A single tryptophan lies on a helix of the mitochondrial Cx9C motif-containing protein 4 from Agaricomycetes, within a site that mixes helix and loop, and nonpolar and charged side chains. A series of nanobody variants is ranked here against this target. All structures and changes in binding come from computation, not measurement.

Target sequence: MSDTVRSCHAEARTLGSCLDANAYRPDKCDKLVKALYLCCDEMYKKGGRGAESSACPMQSVVERWLKRHTDADVDSRG

Starting nanobody: QVQLVESGGGLVQPGGSLRLSCAASGFFFRIYRMNWVRQPPGKGLEWVSDIPPFDKKTTYADSVEGRFTIIRDNDKKMVYLQMTSLKTEDTAVYYCARGTIVYDSGRDLEGLKYEGQGTQVTVSS

Here is the predicted structure of the unmutated complex.
């Protein structure tokens, strides 16, 4: 099994466990959501247009989400 | 490898009820919002309902609110749509769709992943 492109399954599993433990406070899992989206973004970039993983949302969803949260990382100035 | 298999459709009279099922596999069902969408004859896709992975804040299109109930079973990886008081305008192919993770609603059809054949619901007098 090749490890050159991550499948992001570990990130998805960890997020699932966090959501199970924090069902009414999913905000406690925000770092894990971001970690999964960053992993998926890297997978899509390395794998090209045909890349996919059962752990990852669609590429358009990942891009839209990261745009919002990349903007949030800059929000400390405004 | 994402698989969504819809079932439970059929022919019913107006005022009738049906319960649709969606069997999900090949992904981490527990972290995704799940949706029902439908395609009436000769029309585009119409969003119907959304359920988060933690069973809170289900949402519905105005046209079905109060008549349809979305339900999920995380252990069995199933989504259901309980439909009551059916009307002829509910006639459509119904699809189960994987949505986004946690915070974004499924109302944005572009973000939904469709893998199944759908199940036909026909409401006819």
């Amino acid at each position: 099994m090749s490890d050159t492109v991550r499948s992001c399954h570990a990130e998805a599993r960890t997020l699932g466990s966090c959501l199970d433990a924090n069902a009414y406070r999913p905000d406690k899992c925000d770092k894990l959501v971001k970690a999964l989206y960053l992993c998926c973004d890297e997978m899509y970039k390395k794998g090209g247009r045909g890349a996919e993983s059962s752990a990852c949302p669609m590429q358009s969803v990942v891009e839209r989400w990261l745009k919002r949260h990349t903007d949030a990382d800059v929000d400390s100035r405004g | 490898q994402v698989q969504l298999v819809e079932s439970g459709g059929g022919l019913v009279q107006p005022g009738g009820s049906l319960r649709l099922s969606c069997a999900a596999s090949g992904f981490f069902f527990r972290i995704y919002r799940m949706n029902w969408v439908r395609q009436p004859p000769g029309k585009g896709l119409e969003w119907v309902s959304d359920i988060p992975p933690f069973d809170k804040k289900t949402t519905y299109a105005d046209s079905v609110e109060g008549r349809f109930t979305i339900i999920r079973d995380n252990d069995k990886k199933m989504v259901y749509l309980q439909m009551t008081s059916l009307k002829t305008e509910d006639t459509a192919v119904y699809y189960c769709a994987r949505g986004t993770i946690v915070y974004d609603s499924g109302r944005d059809l572009e973000g939904l992943k469709y893998e199944g054949q759908g199940t036909q619901v026909t409401v006819s007098s």

Numbering is sequential along each chain and follows no antibody scheme. Mutations are always in the binder. Each variant is built from and compared with the reference, the best design so far, initially the starting nanobody.

The first variant combines F27T and F28R in CDR1 with D108W in CDR3. The starting nanobody cannot be placed reliably on the target, so its contacts are unknown. Predicted affinity for this variant goes down. It has no dependable placement either, leaving the decline structurally unexplained.

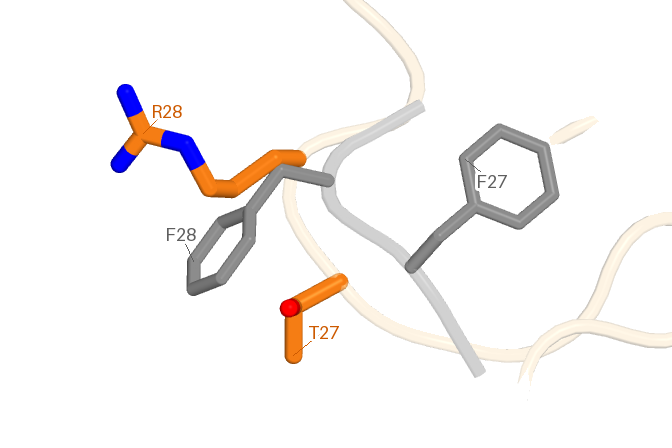
F28R and F27T, with the old binder laid onto the new pose, old side chains gray and new ones orange; target residues, blue in close-ups, are too distant to be drawn. Dashes in these pictures mark polar contacts in a single prediction; the discussion ignores those that don't recur across predictions.

R30H in CDR1 and Y103N in CDR3 shorten two side chains whose partners are unknown. Modelled engagement of the target persists about unchanged. H30 grazes target D20 and N103 hydrogen-bonds to target D30, without evident net benefit.

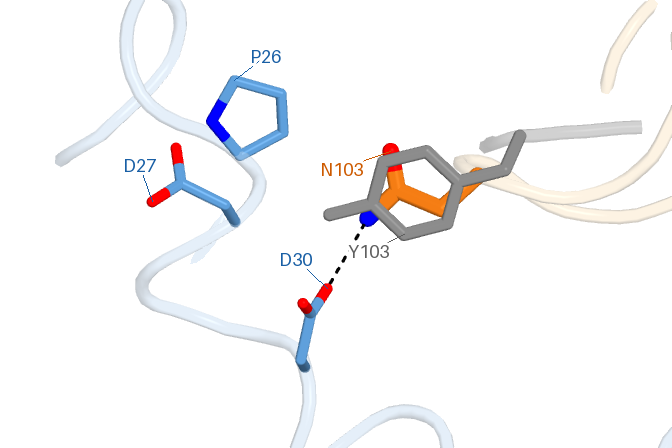
Y103N beside target P26, D27 and D30.

K56F in CDR2 and V102F in CDR3 add aromatic rings at two more positions without assigned contacts. With these in the binder, predicted affinity roughly holds. The binding geometry remains uncertain, and the starting nanobody remains the reference.

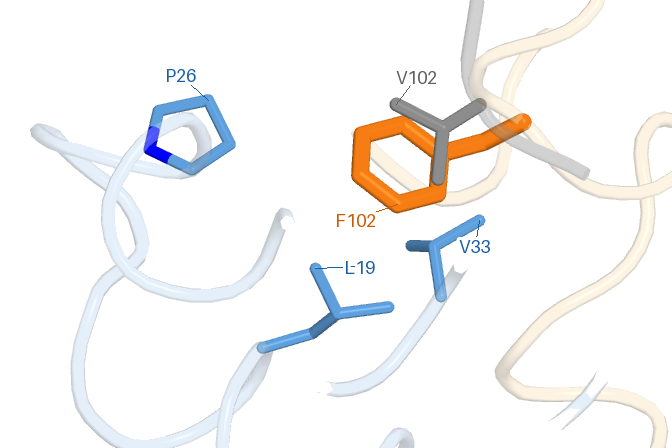
V102F with target L19, P26 and V33.

K56G, T100D and K113D make CDR2 and CDR3 more negative, again replacing residues of unknown role. Predicted affinity stays about the same. G56 makes no lasting contact, D100 hydrogen-bonds to target Y37, and D113 brushes target M58. The variant is not adopted.

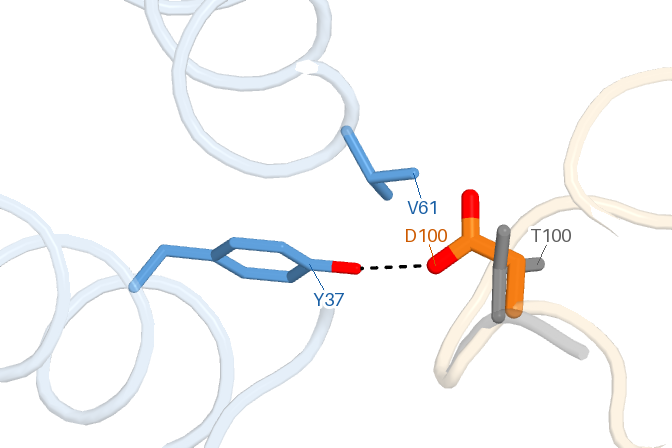
T100D near target Y37 and V61.

Y32F, F54V and K113D alter one residue in each CDR, none with known prior contacts. Modelled engagement intensifies greatly, and this variant becomes the reference. V54 rests against target L19, A23 and P26, D113 lies against target M58, and F32 skims the target loop from S54 to P57. A compact valine plausibly suits its small nonpolar patch, but no mutation is isolated, and K113D brought no net gain in its earlier combination.

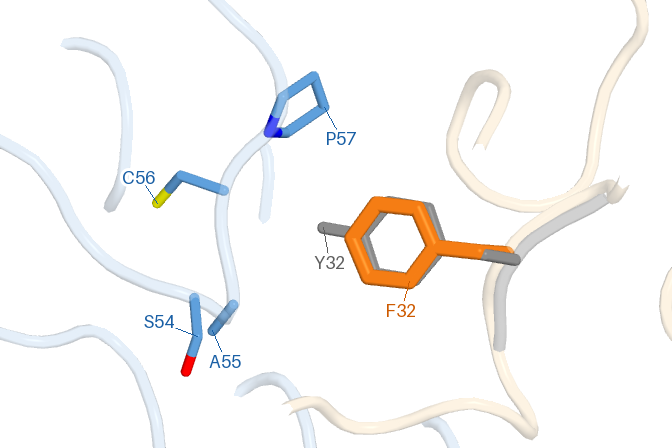
Y32F alongside target S54, A55, C56 and P57.

The next variant carries F28W, R30F and D113L. In the reference, F28 sits against target H9, A12, R13 and A55, and D113 against M58. R30 leans on target L19, hydrogen-bonds to its backbone and forms a salt bridge with D20. With these mutations, predicted affinity falls. W28 keeps the old partners and adds target S54, but F30 and L113 only graze L19 and M58, respectively. Losing the arginine's polar bonds may outweigh what the larger ring adds.

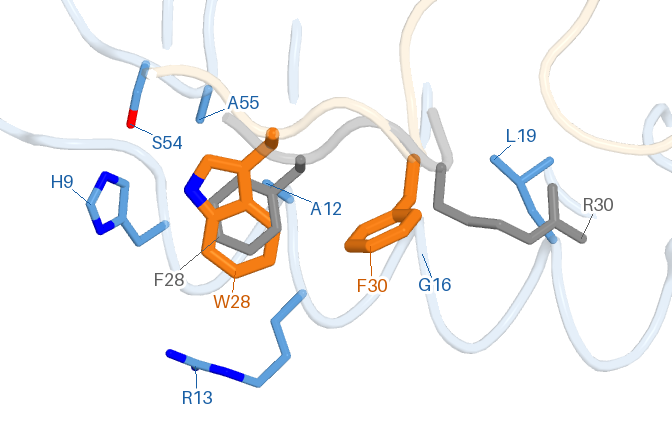
F28W and R30F with target H9, A12, R13, L19, S54 and A55.

R98V and Y103T both fall in CDR3. R98 hydrogen-bonds to the target backbone at S54 and C56, while Y103 hydrogen-bonds to target D30 and lies across D30 and V33. Predicted affinity goes down sharply. The binder can no longer be placed with confidence. The short, branched replacements probably cannot reach the same partners, although their separate costs are unknown.

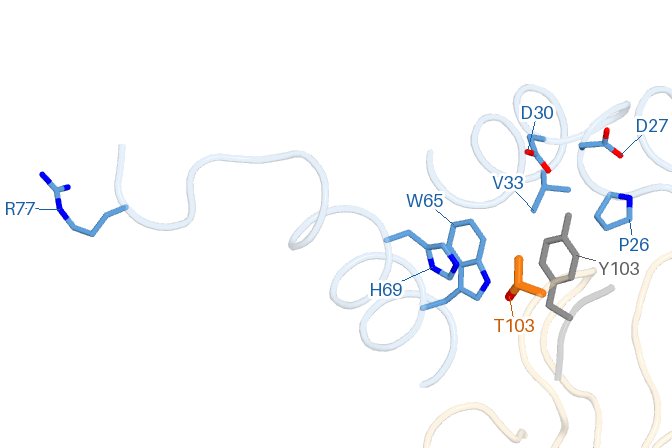
Y103T with target residues including P26, D27, D30 and V33.

T100G and G111D change a CDR3 threonine that rests on target V61 and a glycine that lightly contacts target V61 and R64. Computed engagement intensifies markedly, and both mutations enter the reference. D111 forms salt bridges with target R64 and R68, whereas G100 only brushes Y37. Binder D108 also pairs with target R64, F28 gains a backbone hydrogen bond to target S54, and F32 settles onto target P57. Charge complementarity with the basic helix is the likeliest explanation.

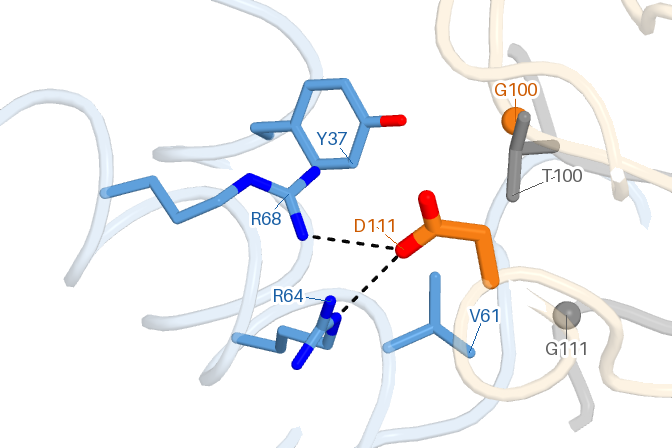
G111D and T100G facing target Y37, V61, R64 and R68.

F27M, I31Y and D55S are introduced together. F27 skims target S54, I31 nestles among target A12, L15 and L19, and D55 shares a backbone hydrogen bond with target A23. With these in the binder, expected affinity falls steeply. M27 remains peripheral, Y31 meets target G16 in place of the former partners, and S55 has no stable contact. Tyrosine may be too bulky for the aliphatic patch, and the lost backbone bond may add to the cost.

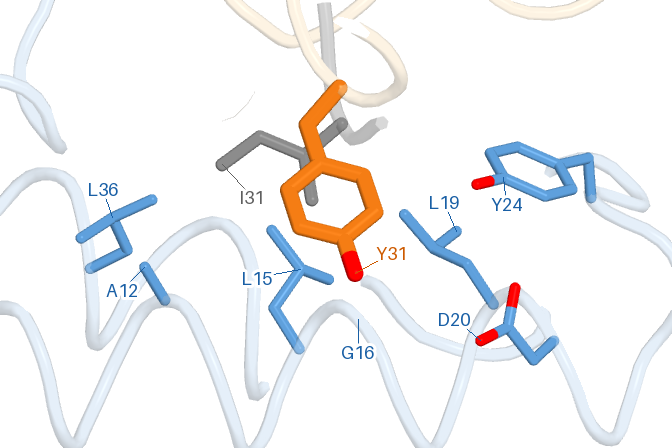
I31Y with target residues including A12, L15, G16 and L19.

G26N and G100T replace glycines that make only glancing contact with target S54 and Y37, respectively, the latter mutation restoring the starting residue. Predicted affinity goes up, and both are carried forward. N26 still just grazes S54, but T100 packs against target W65, and binder D104 now rests on target R68 and hydrogen-bonds to H69. Threonine probably supplies packing and steadies CDR3, which would suggest that the earlier gain came from G111D rather than T100G.

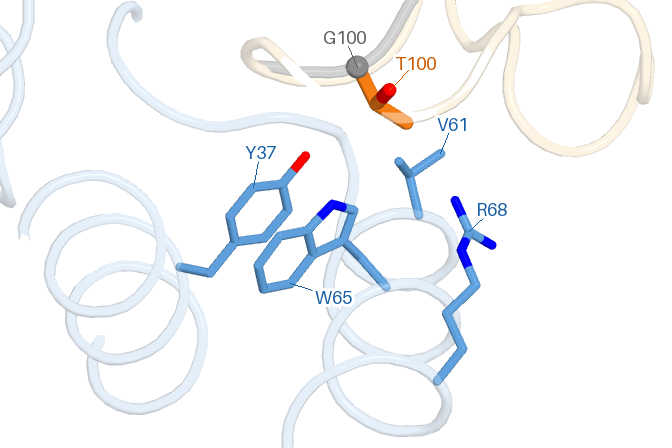
G100T among target Y37, V61, W65 and R68.

V54K and E110W replace the valine seated on target L19, A23 and P26 and a glutamate at the fringe of target V61 and R64. Modelled engagement wanes severely. K54 leaves that patch for target Y24, and W110 bonds to R64 through its backbone. Binder V102 loses target V33, and D104 loses target R68 and H69. A long, charged lysine seems poorly suited to the nonpolar seat, though the tryptophan may contribute.

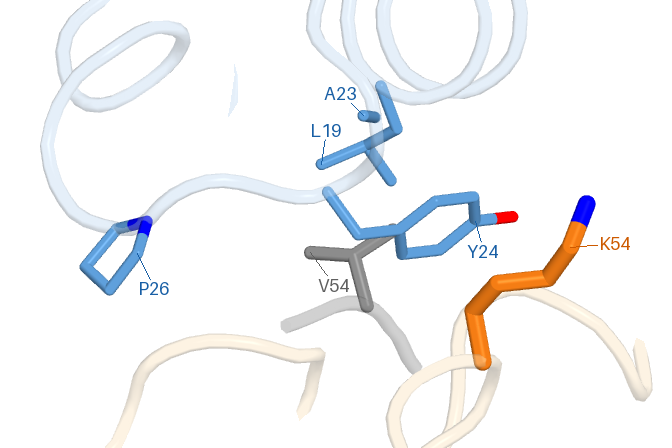
V54K beside target L19, A23, Y24 and P26.

I101G and D113F affect two parts of CDR3. I101 fits against target L36, Y37 and P57, with a backbone hydrogen bond to Y37. D113 contacts target M58 and V61 and hydrogen-bonds to the M58 backbone. With both mutations, predicted affinity falls far below the reference. G101 keeps only the backbone bond, and F113 finds no consistent partner. The likely causes are a vacated hydrophobic space and a ring that cannot replace the aspartate's hydrogen bond.

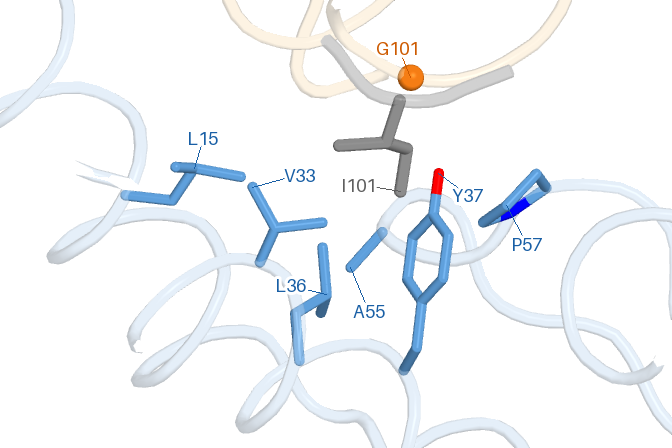
I101G with target L15, V33, L36, Y37, A55 and P57.

D55E, R98N and E110L form the next variant. D55 and R98 bond to the target backbone at A23 and C56, respectively, while E110 lightly touches target V61 and R64. Predicted affinity goes down substantially. E55 trades its bond for contact with target P26, N98 disengages, and the L110 backbone bonds to R64. Binder D113 and Y114 also lose interactions with target M58. Weaker anchoring to the target backbone is a plausible cause, consistent with the earlier shortening of R98.

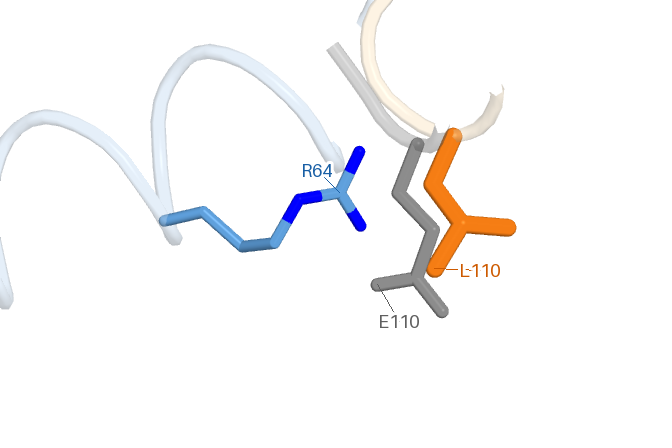
E110L next to target R64.

I31L, F32Y and I101D alter three nonpolar contacts: I31 with target A12, L15 and L19, F32 with target P57, and I101 with target L36, Y37 and P57. Computed engagement wanes sharply. L31 loses L19, and Y32 merely skims C56 and P57. D101 hydrogen-bonds to Y37 and meets target V61 but abandons L36 and P57. A carboxylate in hydrophobic surroundings is probably costly, although the three effects cannot be separated.

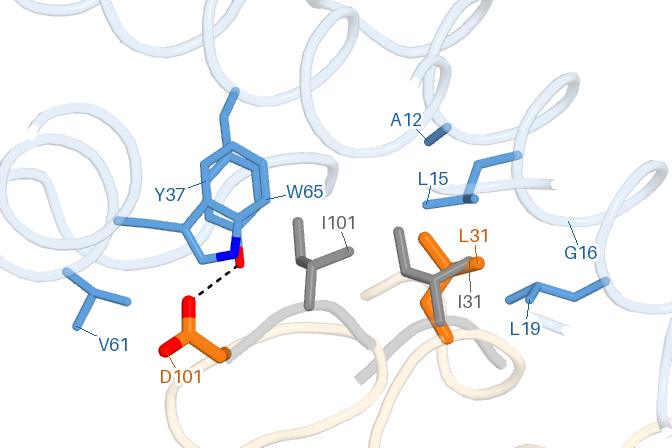
I101D and I31L with target A12, L15, L19, Y37, V61 and W65.

R30V and D55S replace the arginine that lies on target L19 and pairs with D20, and the aspartate whose backbone bonds to target A23. With these in the binder, expected affinity falls greatly. V30 scarcely reaches L19, S55 holds no steady contact, and binder D104 again loses target R68 and H69. Both replacements of R30 forfeit the salt bridge, suggesting that it matters, but D55S also appears in two unfavorable variants.

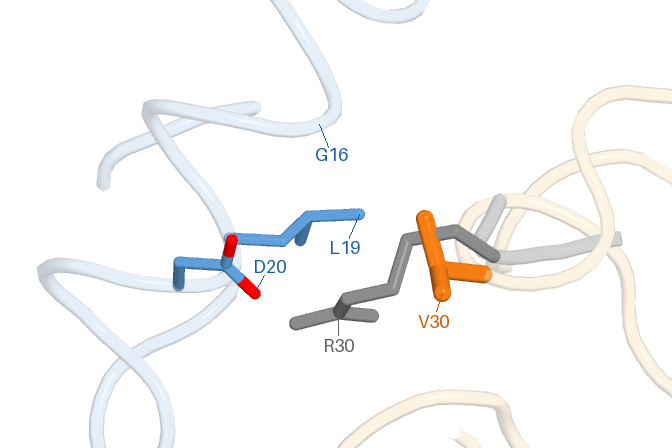
R30V near target G16, L19 and D20.

F28R and Y114W change two aromatic residues. F28 lies among target H9, A12, R13, S54 and A55, and Y114 rests on target M58. Predicted affinity goes down steeply. R28 keeps the backbone bond to S54 and hydrogen-bonds to H9, but brings its positive charge close to R13, while W114 loses M58. Charge repulsion and lost packing may both contribute.

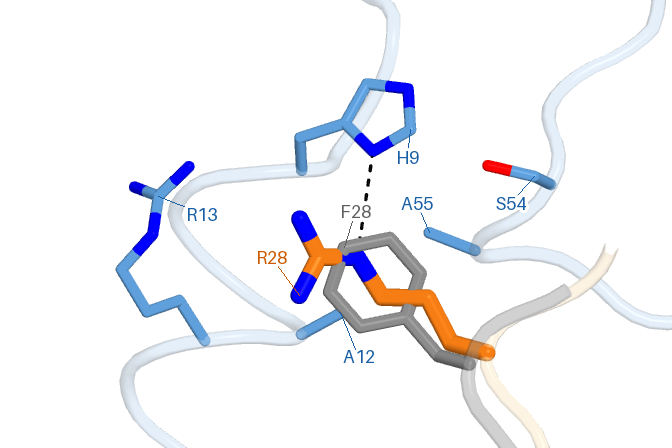
F28R among target H9, A12, R13, S54 and A55.

The best design overall is the reference established by G26N and G100T. It differs from the start by G26N, Y32F, F54V, G111D and K113D, and is predicted to bind far better, with a confidently modelled interface.

Final sequence: QVQLVESGGGLVQPGGSLRLSCAASNFFFRIFRMNWVRQPPGKGLEWVSDIPPVDKKTTYADSVEGRFTIIRDNDKKMVYLQMTSLKTEDTAVYYCARGTIVYDSGRDLEDLDYEGQGTQVTVSS

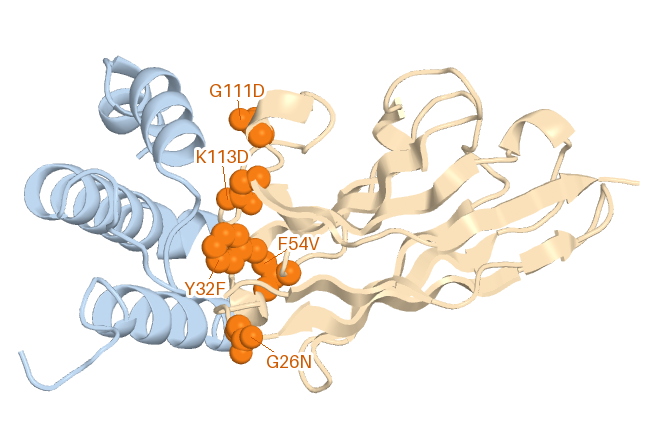
The whole final complex, with the target pale blue, the binder pale orange and side chains that differ from the start as orange spheres.

The predictions favor a binder with closely fitted nonpolar contacts, although mutations were made in groups and individual preferences are inferred. Branched aliphatic residues suit the helical surfaces: I31 on target A12, L15 and L19, V54 on target L19, A23 and P26, I101 on target L36 and Y37, and V102 on target L19 and V33. Aromatic rings serve at F28 beside target H9 and R13, F32 on target P57, Y103 on target D30 and V33, and Y114 on target M58. The small T100 meets the target's lone tryptophan, W65.

Around these contacts, the predictions favor matched charges and bonds to the target backbone. Binder R30 pairs with target D20, while the acidic D104 and D111 face the target's R64 and R68 patch. Binder D55, R98 and D113 bond to the backbone of target A23, C56 and M58, respectively. Changes to avoid are positive charge near target R13, charged residues at binder positions 54 and 101, added bulk at 31, shortened side chains at 30, 98 or 101, and nonpolar replacements for D113.